Designing a minibinder against a Chloroflexota cupin protein

The target is a cupin domain-containing protein from Chloroflexota.

Target sequence: MAALPRRPFEIKPLETSGRKGADKLSESKVHLHRAADMKVEKSGSAFAALLREKGDEIRRDVFLMLAPEQTASGRLQVGYTIVYPGCTTRGHEHADREEVYYFTKGSGVMGVDGEEYQVTAGDTFYLKPGPFHTTRNTTDFPLECFWITIKVE

Starting minibinder: DYDENRSRVFFTLYLRIGWAELAAAVRSGDDARLRALLRRHLDNEEDIAQMAADLQRIRPYFRR

This is the structural model for those sequences.
């Protein structure tokens, strides 16, 4: 099927008090990733994948907010994840990256090499490099977290 | 990218409406209720119709 020439969806502006940013100074001392600019990871977007009938493989949305190549060290990555109700991430491991999660909303279970750890909003969870891990939402509300990974080598 | 835009709009709707209200409207199967909810945040009737259709196609993922 040929790609449809669809215009982008237009959402009404949200009237909020603005926070000044330094967006036009991207090669300077700072990087500001605006919430309005969050991009759902294409391979991880639950919404887009479900519309293409590939949803049995994708159970969460991941938003990449800072890529390693945007950092001085090349080691840091920052993201945000939403695990929808009743869903579990497929799991993965990083042999050379440590990870910190901060849970912002909801509750669920972190699985680490077969061990389970209950987590809820406000919790910080640290994971050393190596263990296979999953995030499971056992509730009727989204489980959301901010996370940072750092290459240890 | 059209899929990136749709996903971003969905995420924004989720943030503004909240899961409880959004999921309930989708789970109900009530198209008029869903469109009324979307109309609070979308002005274009074609966008409203398309987003409602998209959400109904993935309705099983809102069953809780």
């Amino acid at each position: 099927m040929a790609a449809l020439p669809r215009r982008p969806f237009e959402i009404k502006p949200l009237e909020t008090s603005g926070r000044k940013g330094a967006d036009k100074l991207s090669e300077s001392k700072v990087h500001l990733h605006r919430a309005a600019d969050m991009k759902v990871e294409k391979s991880g977007s639950a919404f887009a994948a479900l519309l293409r009938e590939k949803g049995d493989e994708i159970r969460r949305d991941v938003f990449l907010m800072l890529a390693p190549e945007q950092t001085a060290s090349g080691r840091l990555q920052v993201g945000y994840t939403i695990v929808y109700p009743g869903c579990t991430t497929r799991g993965h491991e990083h042999a050379d990256r440590e990870e910190v999660y901060y849970f912002t909303k909801g509750s669920g279970v972190m699985g680490v090499d077969g061990e389970e750890y209950q987590v809820t909003a406000g919790d910080t969870f640290y994971l050393k490099p190596g263990p296979f891990h999953t995030t499971r939402n056992t509730t009727d509300f989204p489980l959301e977290c901010f996370w940072i990974t750092i290459k240890v080598e | 990218d059209y899929d990136e835009n749709r996903s971003r709009v969905f995420f924004t709707l989720y943030l503004r409406i909240g899961w409880a209200e959004l999921a309930a409207a989708v789970r109900s199967g009530d198209d008029a209720r869903l469109r009324a909810l979307l109309r609070r945040h979308l002005d274009n009737e074609e966008d409203i119709a398309q987003m409602a259709a998209d959400l109904q196609r993935i309705r099983p993922y809102f069953r809780r």

Every structure and binding outcome here is predicted, and none has been measured.

Candidate 1. Changing glutamine 50 to arginine, arginine 57 to alanine and tyrosine 61 to leucine, all in the binder's fourth helix, pushes predicted binding upward. Arg50 adds a hydrogen bond to the backbone of target Arg7, despite their like charges. Ala57 gives up a hydrogen bond and a salt bridge, while Leu61 touches target Tyr84 as well as Leu50. Credit cannot be divided, and all three enter the current lead.

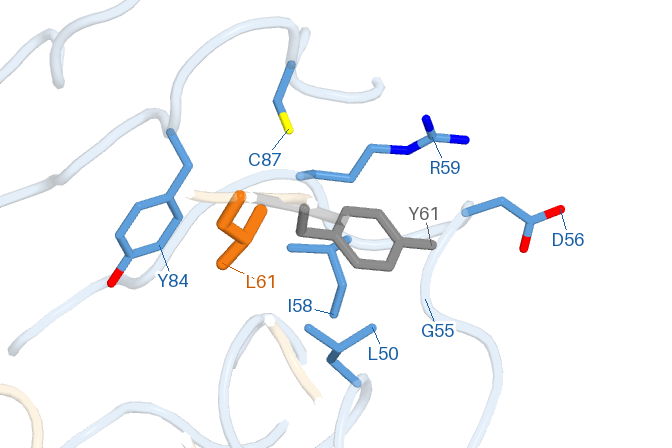
Tyrosine 61 to leucine near target Leu50, Ile58 and Tyr84, with the old side chain gray, the new one orange and target residues blue. In every panel, a dashed line is a polar contact in that particular model; only those that persist from model to model count as bonds in the text.

Candidate 2. The model says that changing leucine 13 to methionine, in the first helix, leaves the interface about as strong. Leucine rests against target Ile11, whereas methionine only grazes it, so this contact seems to tolerate some loosening. The current lead stands.

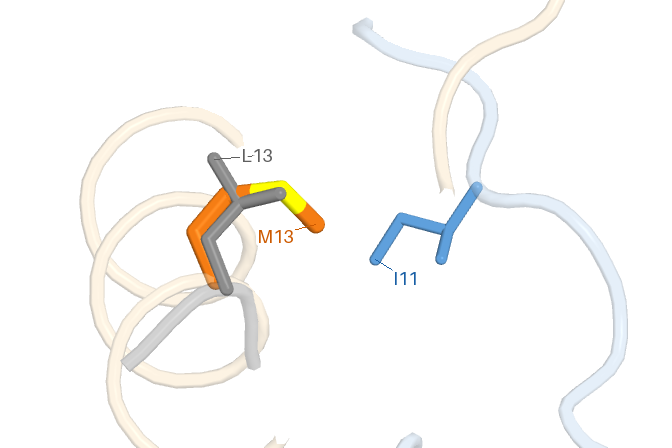
Leucine 13 to methionine beside target Ile11.

Candidate 3. With serine 7 to alanine and arginine 8 to isoleucine in the first helix, predicted recognition of the target is better. Ala7 reaches beyond target Val40 to Phe47 and Phe63. Ile8 settles onto target Ala36, Met38 and Val40, which arginine only brushed. Nonpolar side chains probably suit this greasy surface better, and both replacements are kept.

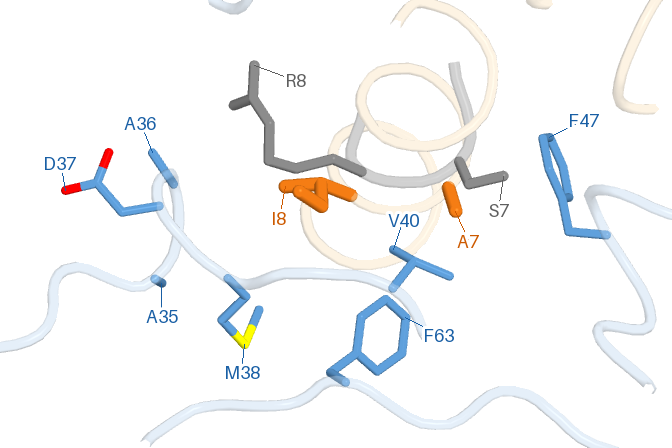
Serine 7 to alanine and arginine 8 to isoleucine among target Ala36, Met38, Val40, Phe47 and Phe63.

Candidate 4. The mutant with tryptophan 19 to isoleucine and glutamate 46 to asparagine should, by prediction, bind less avidly than the current lead. In the second helix, tryptophan covers target Pro85, Phe141 and Pro142, but isoleucine reaches only Pro142. In the fourth, Asn46 forfeits the salt bridge to target Arg7. Either loss could be responsible.

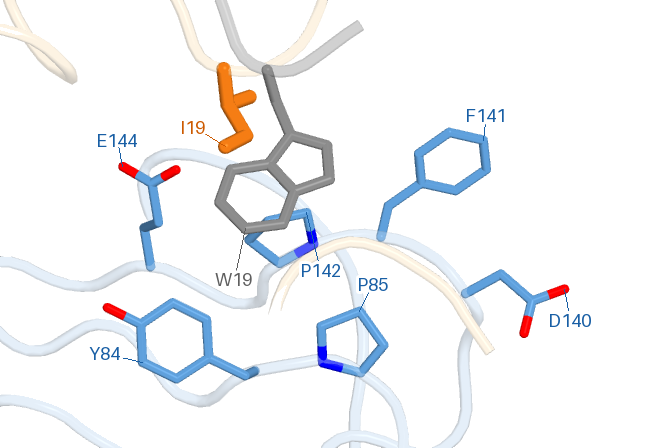
Tryptophan 19 to isoleucine near target Pro85, Phe141 and Pro142.

Candidate 5. With leucine 42 to phenylalanine and leucine 61 to glutamine, predicted engagement fades sharply, and the binder cannot be placed reliably. In the current lead, loop residue Leu42 touches target Ile11, and Leu61 lies against target Ile58 and Tyr84. Extra bulk at the first site or polarity at the second might be at fault.

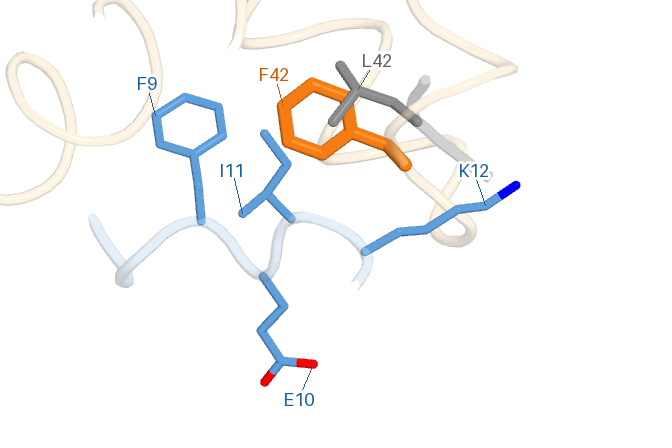
Leucine 42 to phenylalanine near target Phe9, Ile11 and Lys12.

Candidate 6. Changing phenylalanine 11 to leucine, tyrosine 14 to phenylalanine and arginine 40 to glycine pushes predicted binding downward. In the first helix, Leu11 keeps target Phe63 but trades Met38, Tyr80 and Ile82 for Val40 and Asp61. Phe14 retains its packing but lacks the hydroxyl that bonded to target Glu144. Both are plausible costs, and although position 40 hardly touches the target, glycine could loosen the third helix.

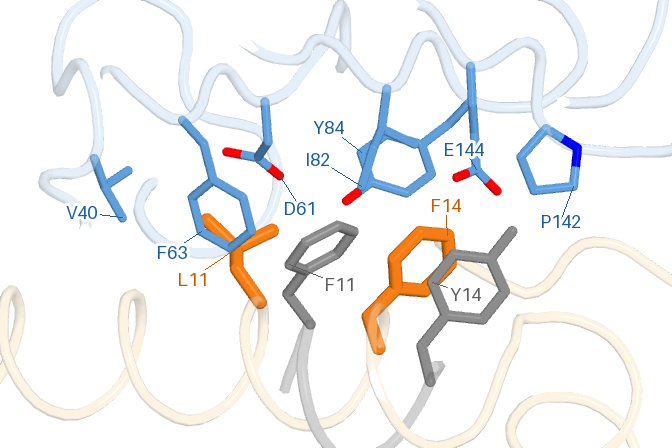
Phenylalanine 11 to leucine and tyrosine 14 to phenylalanine near target Phe63, Ile82 and Glu144.

Candidate 7. The model says that changing tryptophan 19 to tyrosine strengthens the interface. The smaller ring keeps target Pro142 but loses Pro85 and Phe141, so local contacts do not explain the gain. Elsewhere, binder Pro60 and Leu61 now meet target Leu50 and binder Ile58 meets target Leu51, perhaps reflecting a better seating of the fourth helix. This becomes the current lead.

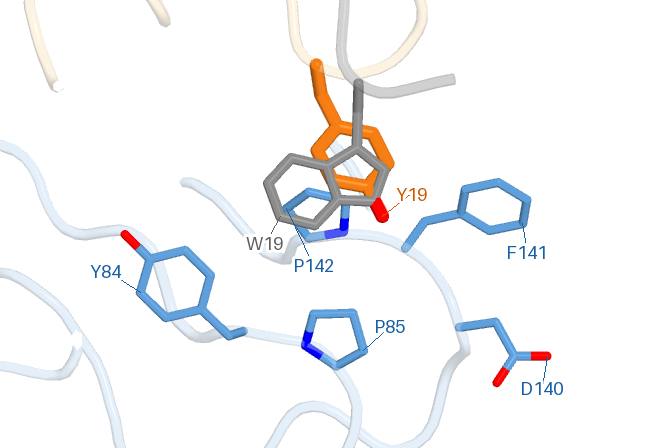
Tryptophan 19 to tyrosine near target Pro85, Phe141 and Pro142.

Candidate 8. With alanine 7 to proline and aspartate 47 to serine, predicted recognition is far poorer. Pro7 still touches target Val40 and Phe47, but proline may distort the first helix, and binder Asp1 and Glu4 both lose contacts. In the fourth helix, Ser47 lacks aspartate's salt bridge to target Arg7 and its hydrogen bond to the Glu10 backbone.

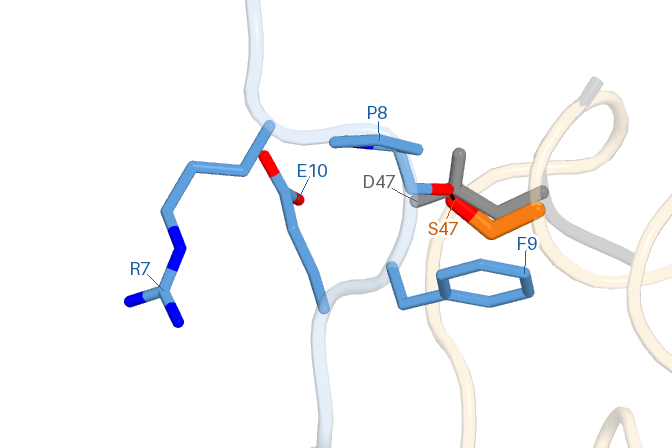
Aspartate 47 to serine beside target Arg7, Phe9 and Glu10.

Candidate 9. The mutant with arginine 6 to histidine, arginine 40 to leucine and methionine 51 to glutamate is expected to bind much less avidly than the current lead. His6 loses target Phe9, Glu51 only skims it, and binder Asn5 lets go of it too. Leu40 drops a backbone hydrogen bond to target Lys12. Uncovering the Phe9 ring and putting a charge beside it seems a likely cause.

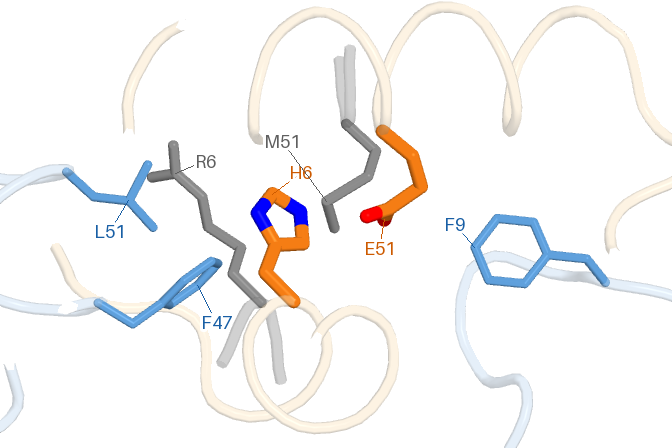
Arginine 6 to histidine and methionine 51 to glutamate near target Phe9, Phe47 and Leu51.

Candidate 10. With arginine 40 to glutamate alone, predicted engagement remains about steady. Arg40 bonds to target Lys12 through its own backbone, while Glu40 makes only slight contact. Since even a charge reversal is tolerated, this side chain probably contributes little. The current lead is unchanged.

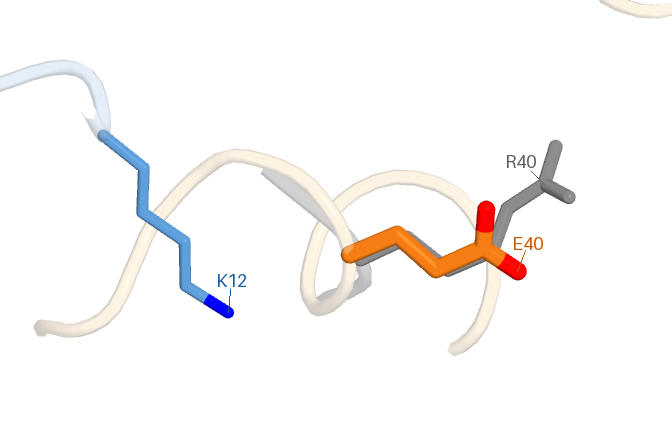
Arginine 40 to glutamate beside target Lys12.

Candidate 11. Changing aspartate 43 to leucine and asparagine 44 to serine, in the loop before the fourth helix, pushes predicted binding downward. Leu43 lies against target Glu10 and Lys12 but cannot form aspartate's salt bridge to the lysine. The shorter Ser44 loses the hydrogen bond to target Arg7. This charged stretch appears to prefer polar partners that can reach it.

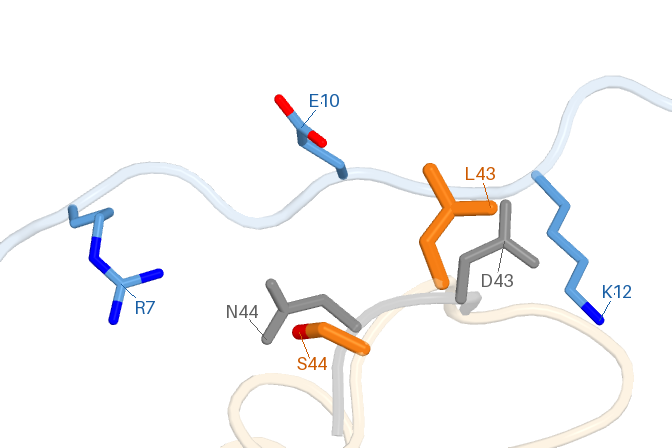
Aspartate 43 to leucine and asparagine 44 to serine near target Arg7, Glu10 and Lys12.

Candidate 12. The model says that changing tyrosine 2 to histidine, alanine 7 to arginine and phenylalanine 10 to aspartate weakens the interface severely, leaving no dependable arrangement of the complex. In the current lead, Tyr2 touches target Arg6, and both Ala7 and Phe10 lie against target Phe47. Forcing charges onto that nonpolar surface is probably costly, especially with a long side chain in alanine's place.

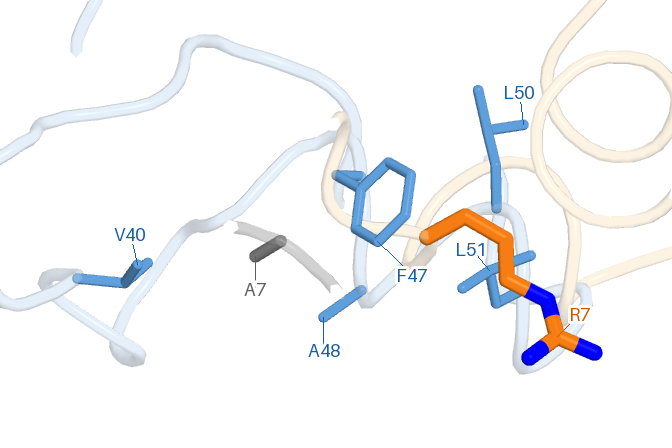
Alanine 7 to arginine, laid onto the earlier design's position, near target Val40, Phe47 and Leu51.

Candidate 13. With threonine 12 to isoleucine, leucine 15 to methionine and alanine 20 to arginine, predicted recognition is better. In the first helix, Ile12 keeps target Ile11 and adds Ala35 and Ala36, while Met15 reaches target Tyr80. In the second, Arg20 lies against target Phe141. Neither Leu15 nor Ala20 made steady contact, so broader coverage plausibly explains the gain. All three are carried forward.

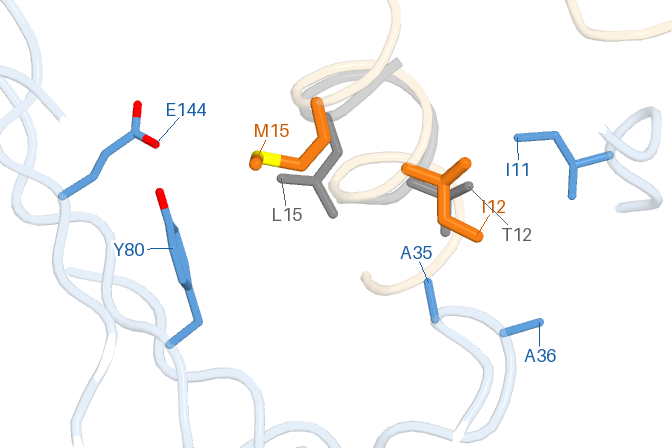
Threonine 12 to isoleucine and leucine 15 to methionine near target Ile11, Ala35, Ala36 and Tyr80.

Candidate 14. The mutant with tyrosine 19 to phenylalanine, arginine 50 to aspartate and isoleucine 58 to valine is expected to bind about as well as the current lead. Phe19, like tyrosine in that design, touches target Phe141 and Pro142, and Val58 keeps target Phe47, Leu50 and Leu51. Asp50 exchanges the hydrogen bond to target Arg7 for a salt bridge to target Arg6, perhaps an even trade. None is adopted.

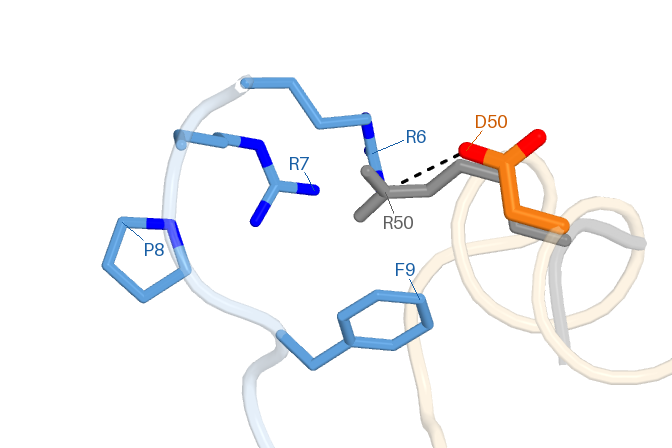
Arginine 50 to aspartate near target Arg6, Arg7 and Phe9.

Candidate 15. With methionine 15 to valine and aspartate 47 to valine, predicted engagement fades. The shorter Val15 no longer reaches target Tyr80. Val47 still touches target Phe9 but loses the polar bonds to Arg7 and Glu10, just as serine did. That repetition suggests Asp47 matters, though it is never replaced alone.

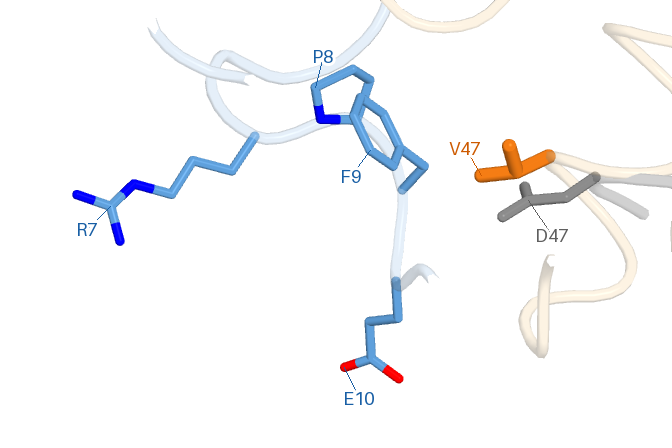
Aspartate 47 to valine beside target Arg7, Phe9 and Glu10.

Candidate 16. Changing isoleucine 8 to serine, arginine 40 to isoleucine and arginine 63 to lysine pushes predicted binding steeply downward. Small, polar Ser8 has little hold on target Ala36, Met38 and Val40. Near the binder's end, Lys63 loses arginine's hydrogen bond to the target Pro85 backbone and its salt bridge to Asp140. Ile40 preserves its backbone bond to target Lys12, so the other two are likelier culprits.

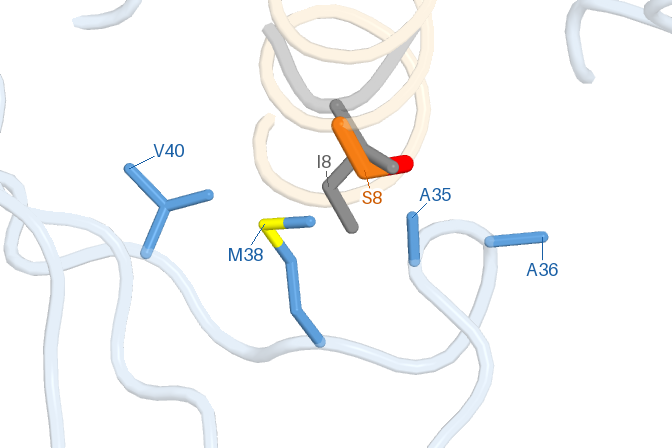
Isoleucine 8 to serine near target Ala35, Ala36, Met38 and Val40.

Candidate 17. The model says that changing alanine 57 to proline weakens the interface. Alanine only brushes target Leu50 and Leu51, so little is lost directly. However, binder Arg6 and Ala7 lose target Phe47, and binder Phe11 loses target Ile82. Proline may disturb the fourth helix enough to unsettle the first.

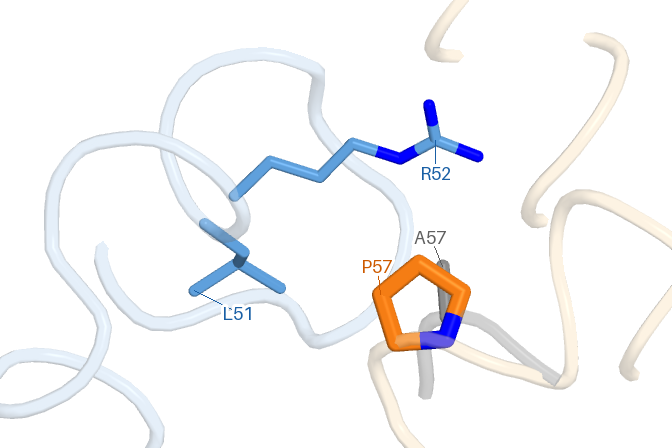
Alanine 57 to proline near target Leu51 and Arg52.

Candidate 18. With phenylalanine 11 to glutamate, isoleucine 12 to leucine and leucine 13 to glutamine, predicted recognition is far poorer, and the binder's placement becomes uncertain. In the current lead, Phe11 nestles among target Met38, Phe63, Tyr80 and Ile82, while Ile12 and Leu13 cover target Ile11. Burying a carboxylate in place of the ring is the most obvious suspect.

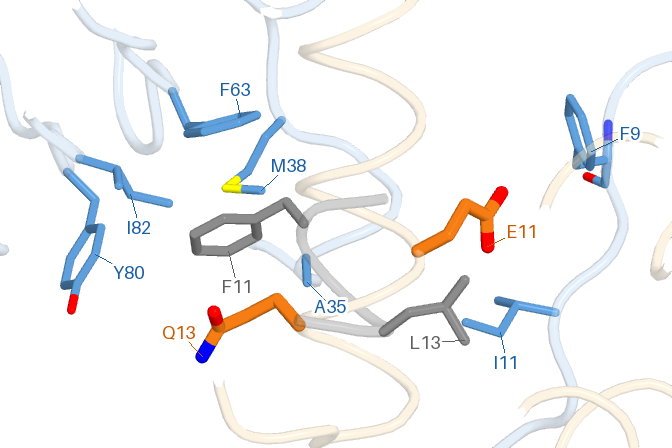
Phenylalanine 11 to glutamate and leucine 13 to glutamine, laid onto the earlier design's position, near target Ile11, Met38, Phe63, Tyr80 and Ile82.

Candidate 19. The mutant with histidine 41 to leucine, leucine 42 to tryptophan and arginine 50 to lysine is expected to bind less avidly than the current lead. The binder shifts on the target. Leu41 loses the backbone pairing with target Lys12, Trp42 leaves target Ile11 for Arg7 and Pro8, and Lys50 moves to target Leu4. As with phenylalanine earlier, a large ring at position 42 may fit poorly.

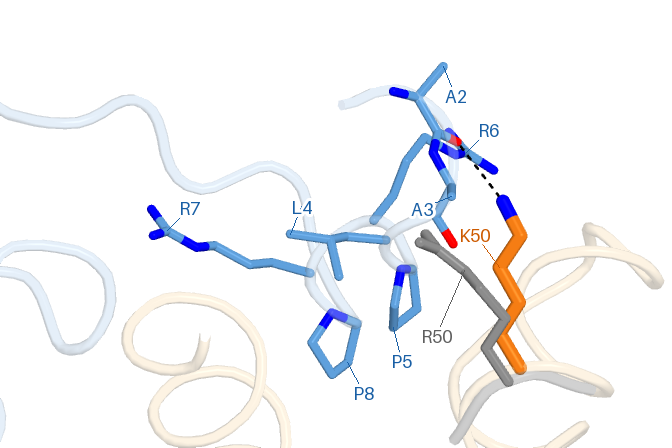
Arginine 50 to lysine near target Leu4, Arg6 and Arg7.

The best design overall is candidate 13, which combines the replacements from candidates 1, 3, 7 and 13. It is predicted to bind far better than the starting design, with a confidently modelled interface.

Final sequence: DYDENRAIVFFILYMRIGYRELAAAVRSGDDARLRALLRRHLDNEEDIARMAADLQAIRPLFRR

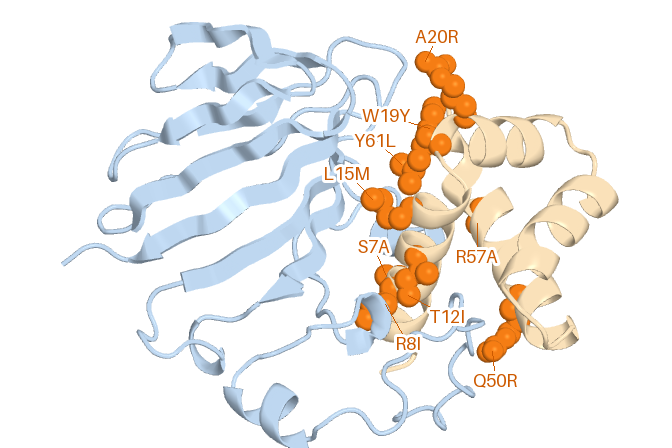
The final complex, with the target pale blue, the binder pale orange and side chains that differ from the start as orange spheres.

The predictions favor a nonpolar face on the binder's first helix, though most of the evidence comes from combined replacements. That means a small alanine at 7 and phenylalanine at 10 against target Phe47, isoleucines at 8 and 12 around target Ala36, and phenylalanine at 11 among target Met38, Phe63, Tyr80 and Ile82. Methionine at 15 extends this face, and Tyr14 adds a hydrogen bond to target Glu144. At binder position 19, tyrosine is preferred to tryptophan, and phenylalanine appears acceptable.

Along the target's N-terminal stretch, the predictions favor covering Phe9 with binder Arg6 and Met51, and Ile11 with binder Leu42. Polar partners belong around these contacts: binder Asp43 for target Lys12, and binder Asn44, Glu46 and Asp47 for target Arg7. At the binder's far end, the favored design sets Ile58 and Leu61 against target Leu50, and Arg63 against target Asp140. Binder positions 40 and 50 appear to accept either charge.

The predictions argue against charged or polar residues on the nonpolar face, prolines at binder positions 7 and 57, bulky rings at 42, and removing the acidic side chains that pair with target Arg7 and Lys12.